Q: The target is a toxin co-regulated pilus biosynthesis Q family protein from Burkholderiaceae.

Target sequence: MTAVSAASEPGFALQAGQSLQAQLQSWATDAGWTVVWTSPDDWVVPGGQRYAGPFADAARQVIEALALDGADIRADLYMGNRTLVVHVAGEDE

Starting minibinder: SPRRRHLLRLELFLIPLDEDGEADEDAEPMFERFQRVRAASRREVRRVRRRLTRLYERLAERNNAYPRIRFTERVVREN

Predicted structure:
């Protein structure tokens, strides 16, 4: 089975070596969400991974994984407007 | 520097209310927040939990929502 079933079911691939902000923005565009990035800093994704589910579930999983890897990050999801706001605190936490 | 840190994870969901003013368990949350907080000690973890709980209960009240707040604590070693 080729995992290209993402065409009919929600699913998002996170690619290593690329900007997290850019990838979340791309996912959001495809899913009808808006992403607001509130920091000049961004992360480069260290390892590729695929996340199943609607955009909100995929985003939550990515944010949680980054927090476990030591990133100081906070995600606010406004479901009524389908808006994700990413807060990045990198230096003092 | 200590090699252990207390990692406090916050999950907040604001749940819409139904016509009777109770949490609408079938509705999508209107707002979700996922946050990581580092703490140096268990005492600090307790202080943070209390402060955030009060903050989010007030936020839910102002938004006519039911607050579902979950904290998960983990001790992390750096090696």
């Amino acid at each position: 089975m080729t995992a290209v079933s993402a065409a009919s079911e929600p699913g998002f691939a996170l690619q290593a070596g690329q900007s997290l902000q850019a990838q979340l923005q791309s996912w959001a565009t495809d899913a009808g969400w808006t992403v607001v990035w509130t920091s000049p800093d961004d992360w480069v994704v260290p390892g590729g991974q695929r996340y199943a589910g609607p955009f909100a579930d995929a985003a939550r999983q990515v944010i949680e994984a980054l927090a476990l890897d030591g990133a100081d990050i906070r995600a606010d999801l406004y479901m009524g407007n389908r808006t994700l706001v990413v807060h990045v605190a990198g230096e003092d936490e | 520097s200590p090699r252990r840190r207390h990692l406090l994870r916050l999950e907040l969901f604001l749940i819409p209310l139904d016509e009777d003013g109770e949490a609408d368990e079938d509705a999508e949350p209107m707002f979700e927040r996922f946050q990581r907080v580092r703490a140096a000690s268990r005492r600090e973890v307790r202080r943070v939990r209390r402060r955030l709980t009060r903050l989010y209960e007030r936020l839910a009240e102002r938004n006519n929502a039911y607050p579902r707040i979950r904290f998960t604590e983990r001790v992390v070693r750096e090696n």

A: Every structure and binding outcome here is a computed prediction, not a laboratory measurement.

Q: In the binder's second strand, E32 pairs backbones with target L77 and touches M79, while R33 forms a salt bridge with target D76. E32L with R33Y: keep or toss?

A: Toss; predicted binding worsens sharply, and no reliable complex emerges. Losing the salt bridge may contribute, but the mutations aren't tested separately.

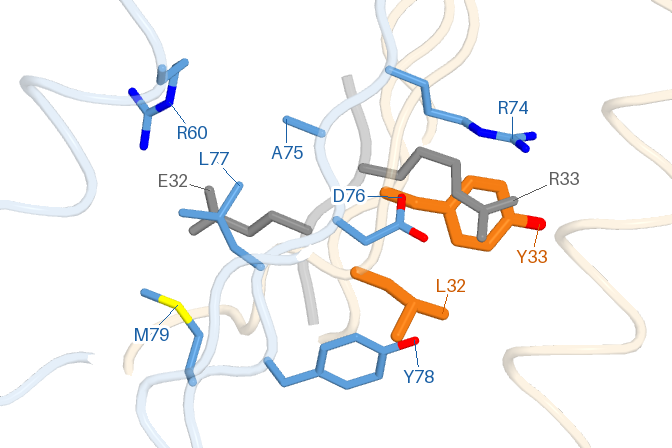
E32L and R33Y overlaid on the earlier pose near target D76, L77 and M79, with old side chains gray, new ones orange and target residues blue. Dashes in these pictures mark polar contacts in a single prediction; the description keeps to bonds found in a majority of the models.

Q: Binder loop residue E28 touches target M79, and strand residue Q35 lies against target R74. Rate E28D with Q35F: helps, hurts, or neutral?

A: Hurts badly, by prediction, leaving the binder's placement uncertain. E28D only shortens an acid, so the bulky ring is the likelier suspect.

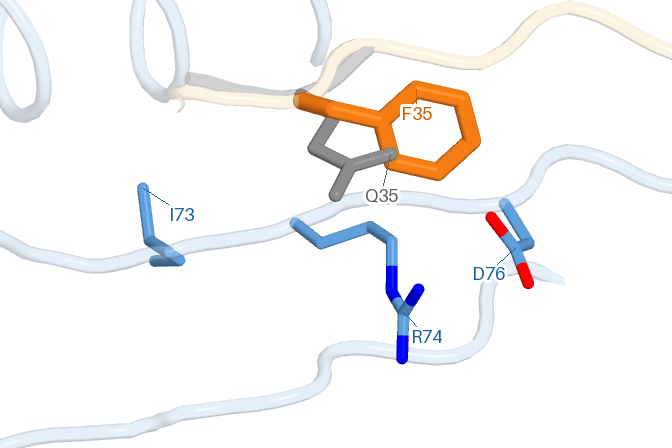
Q35F overlaid on the earlier pose near target I73, R74 and D76.

Q: Binder R38 bridges to target D72 and hydrogen-bonds to the G70 backbone. Would R38Y with R33E, at the D76 bridge, tighten or loosen the grip?

A: Loosen it greatly; no dependable binding mode is predicted. Both positive charges facing those aspartates disappear, and E33 would probably repel D76.

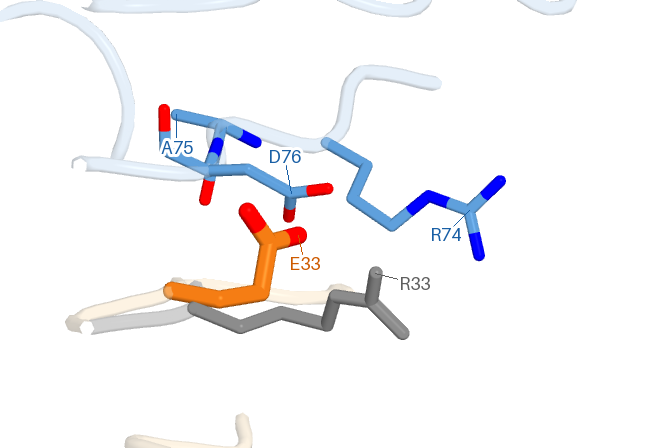
R33E overlaid on the earlier pose near target R74, A75 and D76.

Q: Binder F34 rests against target R60 and L77 and pairs backbones with A75. Does F34A, with R38F at the D72 bridge, compromise binding?

A: Yes, severely, in the prediction, and the binder finds no clear seat. Alanine gives up the ring's packing and phenylalanine cannot form a salt bridge; either could matter.

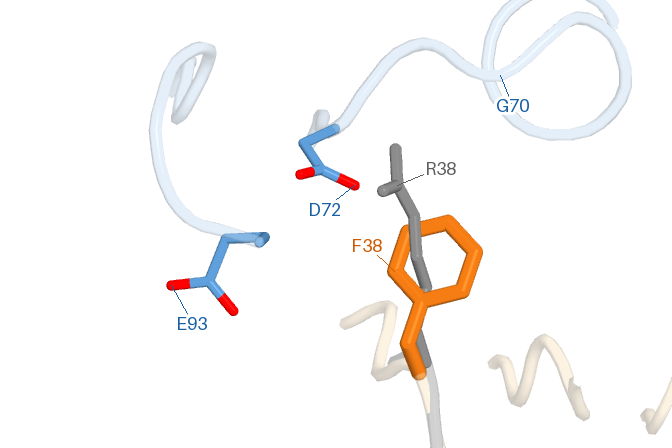
R38F overlaid on the earlier pose near target G70, D72 and E93.

Q: What is the expected affinity change for E32Y alone, where the binder's glutamate touches target L77 and M79?

A: An increase, making this the running best. Y32 keeps the backbone bond and packs against target R60 and L77. Binder F34 leaves those residues for I63, E64 and A67 on the target's helix. Together the rings probably cover more nonpolar surface.

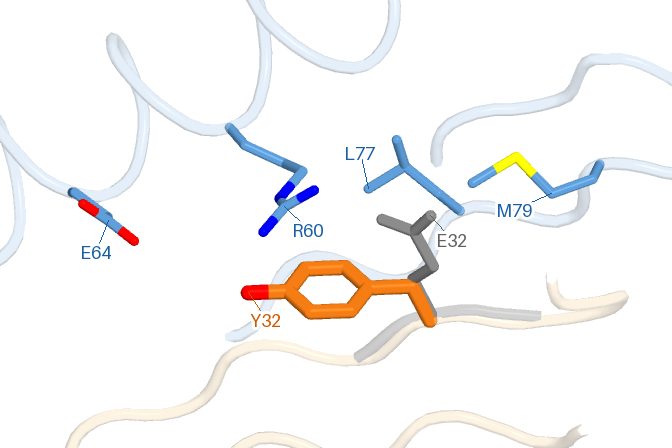
E32Y beside target R60, E64, L77 and M79.

Q: Binder R5, in a loop, has no lasting target contact, and E28 touches target M79. Does R5Q with E28P hurt binding?

A: No, predicted binding is essentially unchanged, and the running best stands. Neither new residue holds onto the target, suggesting that E28's contact is dispensable.

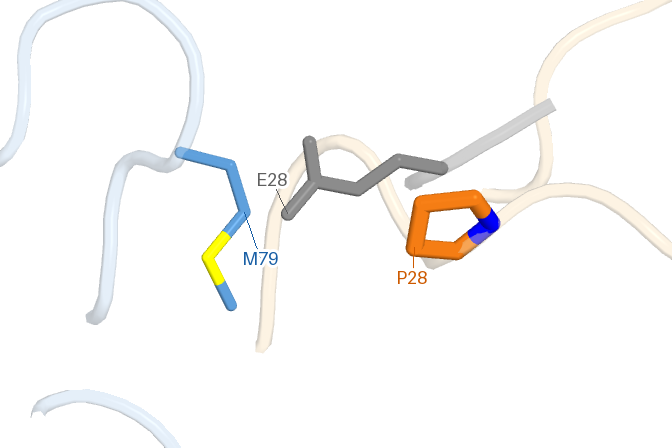
E28P near target M79.

Q: Binder L7, in the first strand, and R51, in the helix, make no stable target contacts. L7T with R51E: keep or toss?

A: Toss; predicted binding is far worse, with no trustworthy docking. The contacts don't explain it, though the binder's own fold might suffer.

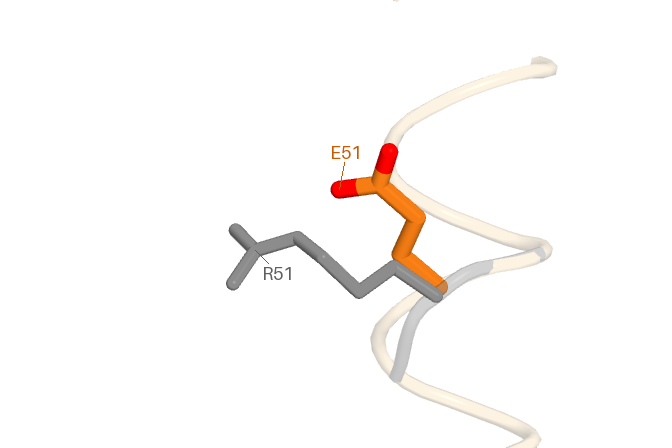
R51E overlaid on the earlier pose, with no target residue close enough to draw.

Q: Binder H6, in the first strand, doesn't consistently touch the target, while Q35 meets target R74. How does H6R with Q35F rate?

A: It hurts predicted binding greatly, and the arrangement becomes uncertain. Q35F has now accompanied a steep drop with different partners, which strengthens the suspicion without isolating it.

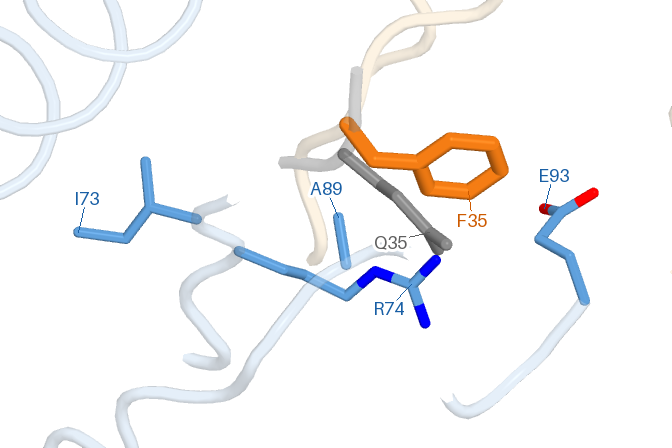
Q35F with target I73, R74, A89 and E93.

Q: Binder Y32 covers target R60 and L77, and F34 covers I63, E64 and A67. Would Y32F with F34N tighten or loosen the grip?

A: Loosen it considerably, with no convincing complex predicted. Y32F removes only a hydroxyl, so I suspect the small, polar asparagine on a largely nonpolar patch.

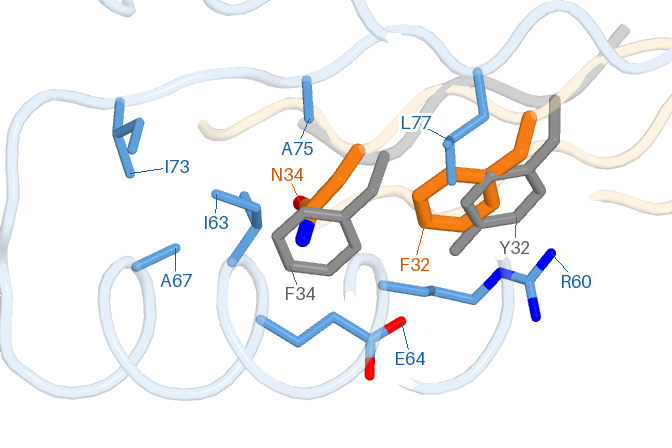
Y32F and F34N near target R60, I63, E64, A67 and L77.

Q: Binder R36 hydrogen-bonds to target A67's backbone and pairs backbones with I73; R33 bridges to target D76. Does R33E with R36E compromise binding relative to the running best?

A: Yes, predicted binding falls steeply, and the binder has no settled position. Charged glutamates cannot donate hydrogen bonds, and they would face an aspartate and backbone oxygens, probably a poor match.

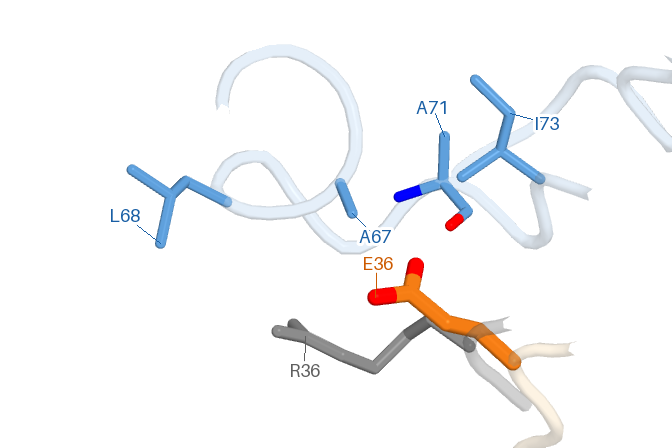
R36E overlaid on the earlier pose near target A67, L68, A71 and I73.

Q: What is the expected affinity change for Q35F alone, replacing the binder glutamine against target R74?

A: A large decrease, with no reliable placement. This mutation is sufficient by itself, so it could account for both earlier drops involving it. A rigid ring may not fit where flexible glutamine does.

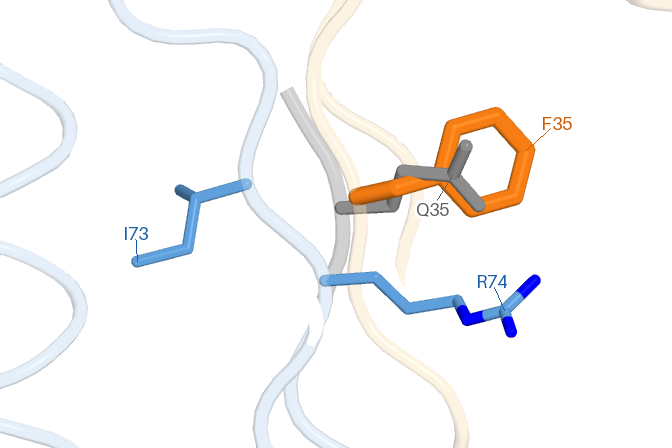
Q35F overlaid on the earlier pose near target I73 and R74.

Q: Binder R36 bonds to the backbones of target A67 and I73, while helix residue L55 has no persistent target contact. Does R36Q with L55E hurt binding?

A: No, it helps predicted binding, and both enter the running best. Q36 keeps those bonds and adds one to target A71's backbone, while E55 stays out of the interface. The shorter amide may suit this turn, though the credit can't be divided.

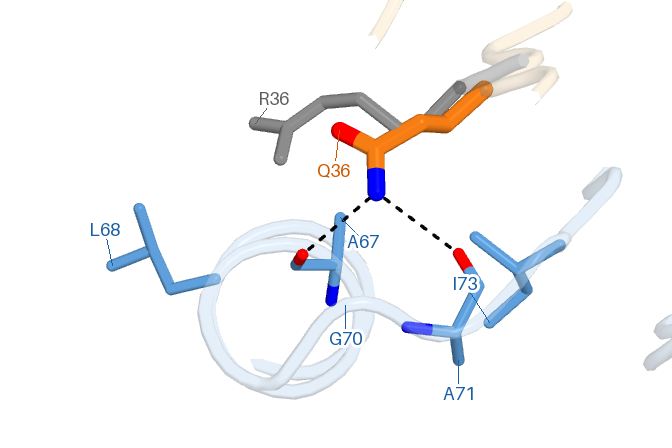
R36Q beside target A67, G70, A71 and I73.

Q: Binder F31 lies against target D76, L77 and Y78, and binder loop residue V76 makes no regular contact. F31N with V76R: keep or toss?

A: Keep; predicted binding improves, and both carry forward. N31 hydrogen-bonds to target D76 and the L77 backbone while still touching Y78. Binder R76 just grazes target D69 and G70. An amide plausibly suits that polar spot better than a ring, but the arginine may contribute too.

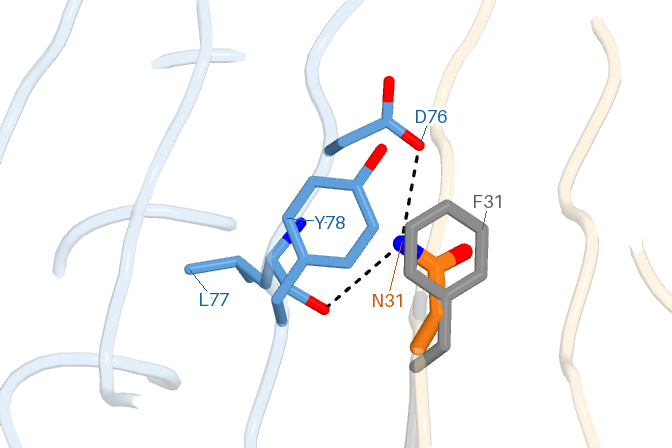
F31N beside target D76, L77 and Y78.

Q: Binder Q36 hydrogen-bonds to the backbones of target A67 and A71. Rate Q36K: helps, hurts, or neutral?

A: Hurts, according to the prediction. K36 retains the A67 bond and I73 pairing but loses A71, and a new salt bridge from binder R9 to target E64 doesn't compensate. Glutamine's shape probably matters more here than positive charge.

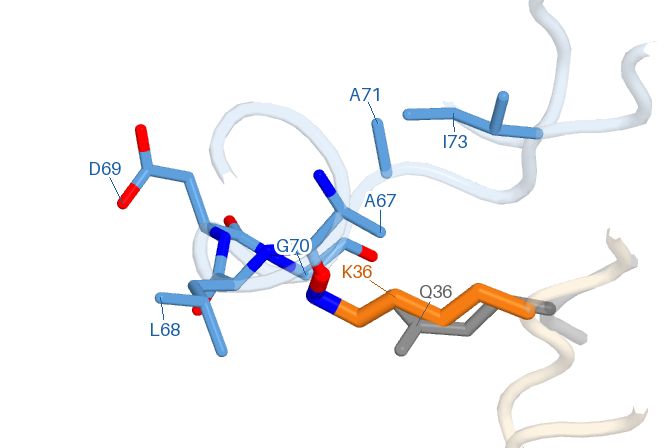
Q36K beside target A67, G70, A71 and I73.

Q: Binder Y32 sits against target R60 and L77. Would reverting it with Y32E tighten or loosen the grip?

A: Loosen it markedly, with no credible complex predicted. The ring's packing seems more valuable than a negative charge near R60. The starting design did dock with E32, so its effect apparently depends on the other mutations.

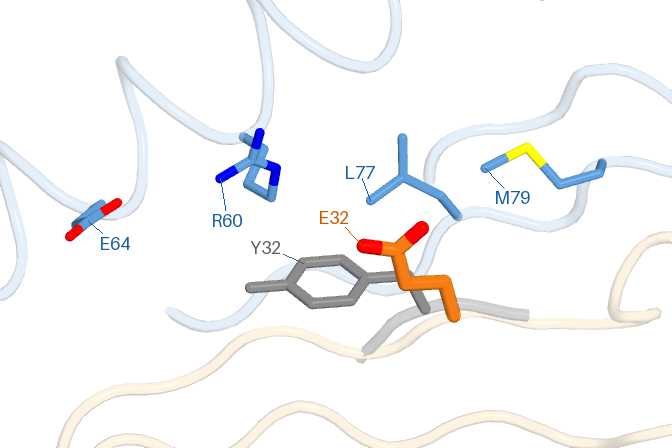
Y32E near target R60, E64, L77 and M79.

Q: Binder N31 hydrogen-bonds to target D76 and L77, and Q36 to target A67 and A71. Does N31D with Q36F compromise binding?

A: Yes, heavily, and the predicted placement is unreliable. Both side chains lose their hydrogen-bond donors, and D31 would put a like charge beside target D76. Either could be responsible.

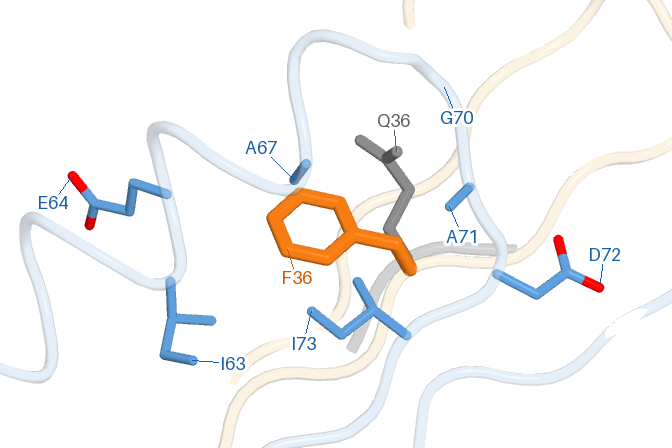
Q36F overlaid on the earlier pose near target A67, G70, A71 and I73.

Q: Binder R9, in the first strand, only brushes target A67, while F34 covers I63, E64 and A67. What is the expected affinity change for R9S with F34L?

A: A decrease. S9 and L34 keep similar contacts, and binder F13 and R74 reach target R60 and L68, respectively. However, binder N31 loses its hydrogen bonds, and R38 loses its backbone bond with target D72. The smaller leucine may shift the strand, though R9S could share the blame.

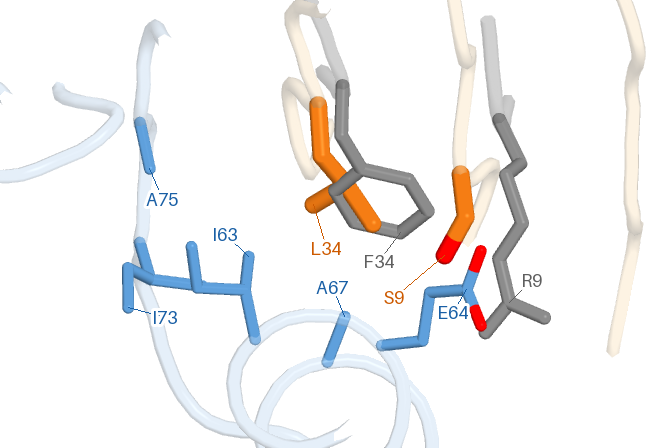
F34L and R9S with target I63, E64, A67, I73 and A75.

Q: Binder F34 and Q36 both press against target A67, and Q36 also bonds to A71. Does F34V with Q36G hurt binding?

A: Yes, it hurts predicted binding greatly. Backbone pairing survives, but neither residue touches A67 and the A71 bond is gone. Binder R9 picks up target E64 and A67, while N31 and R38 lose hydrogen bonds to target D76 and D72, respectively. Pairing alone seems insufficient without side chains filling the site.

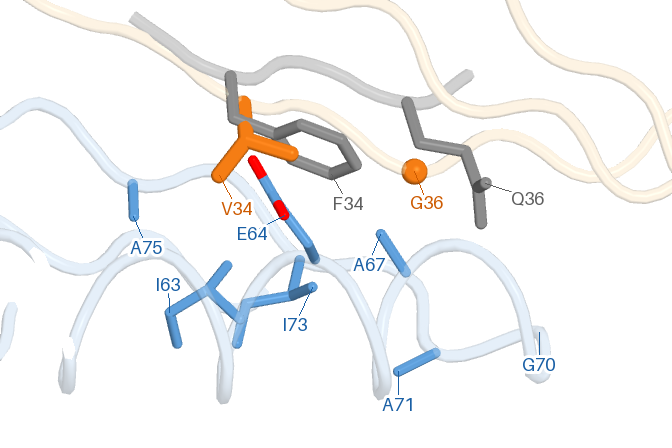
F34V and Q36G near target I63, E64, A67, A71 and I73.

Q: Which design comes out best overall?

A: The one carrying F31N, E32Y, R36Q, L55E and V76R. Its predicted binding is far better than the start's, with a confidently modelled interface.

Final sequence: SPRRRHLLRLELFLIPLDEDGEADEDAEPMNYRFQQVRAASRREVRRVRRRLTREYERLAERNNAYPRIRFTERVRREN

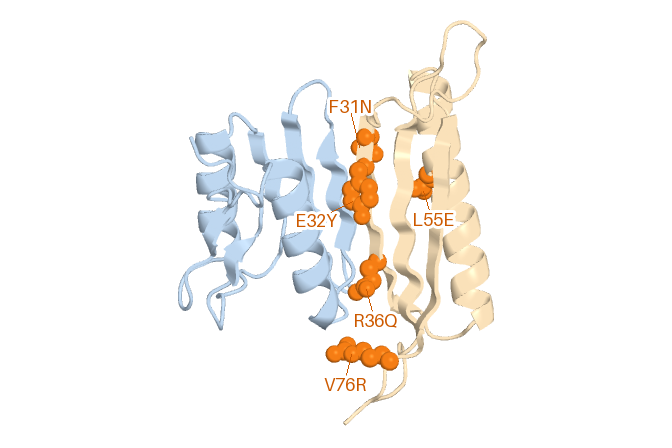
The final complex, with the target pale blue, the binder pale orange and mutated side chains as orange spheres.

Q: What does this target want from a binder?

A: The predictions favor a strand whose residues 30, 32, 34 and 36 pair backbones with target M79, L77, A75 and I73. On one face, they favor tyrosine at binder 32 against target R60 and L77, phenylalanine at 34 against I63, E64 and A67, and glutamine at 36 bonding to the A67 and A71 backbones.

Elsewhere they favor polar partners: asparagine at binder 31 and arginine at 33 for target D76, glutamine at 35 beside target R74, and arginine at 38 for target D72. Of these, only position 35 is tested alone.

The clearest things to avoid are phenylalanine at binder 35, lysine at 36 and glutamate at 32. Paired mutations also argue against acids at 31, 33 or 36, smaller residues at 34 and rings at 38. Even positions outside the interface need care, as L7T with R51E suggests.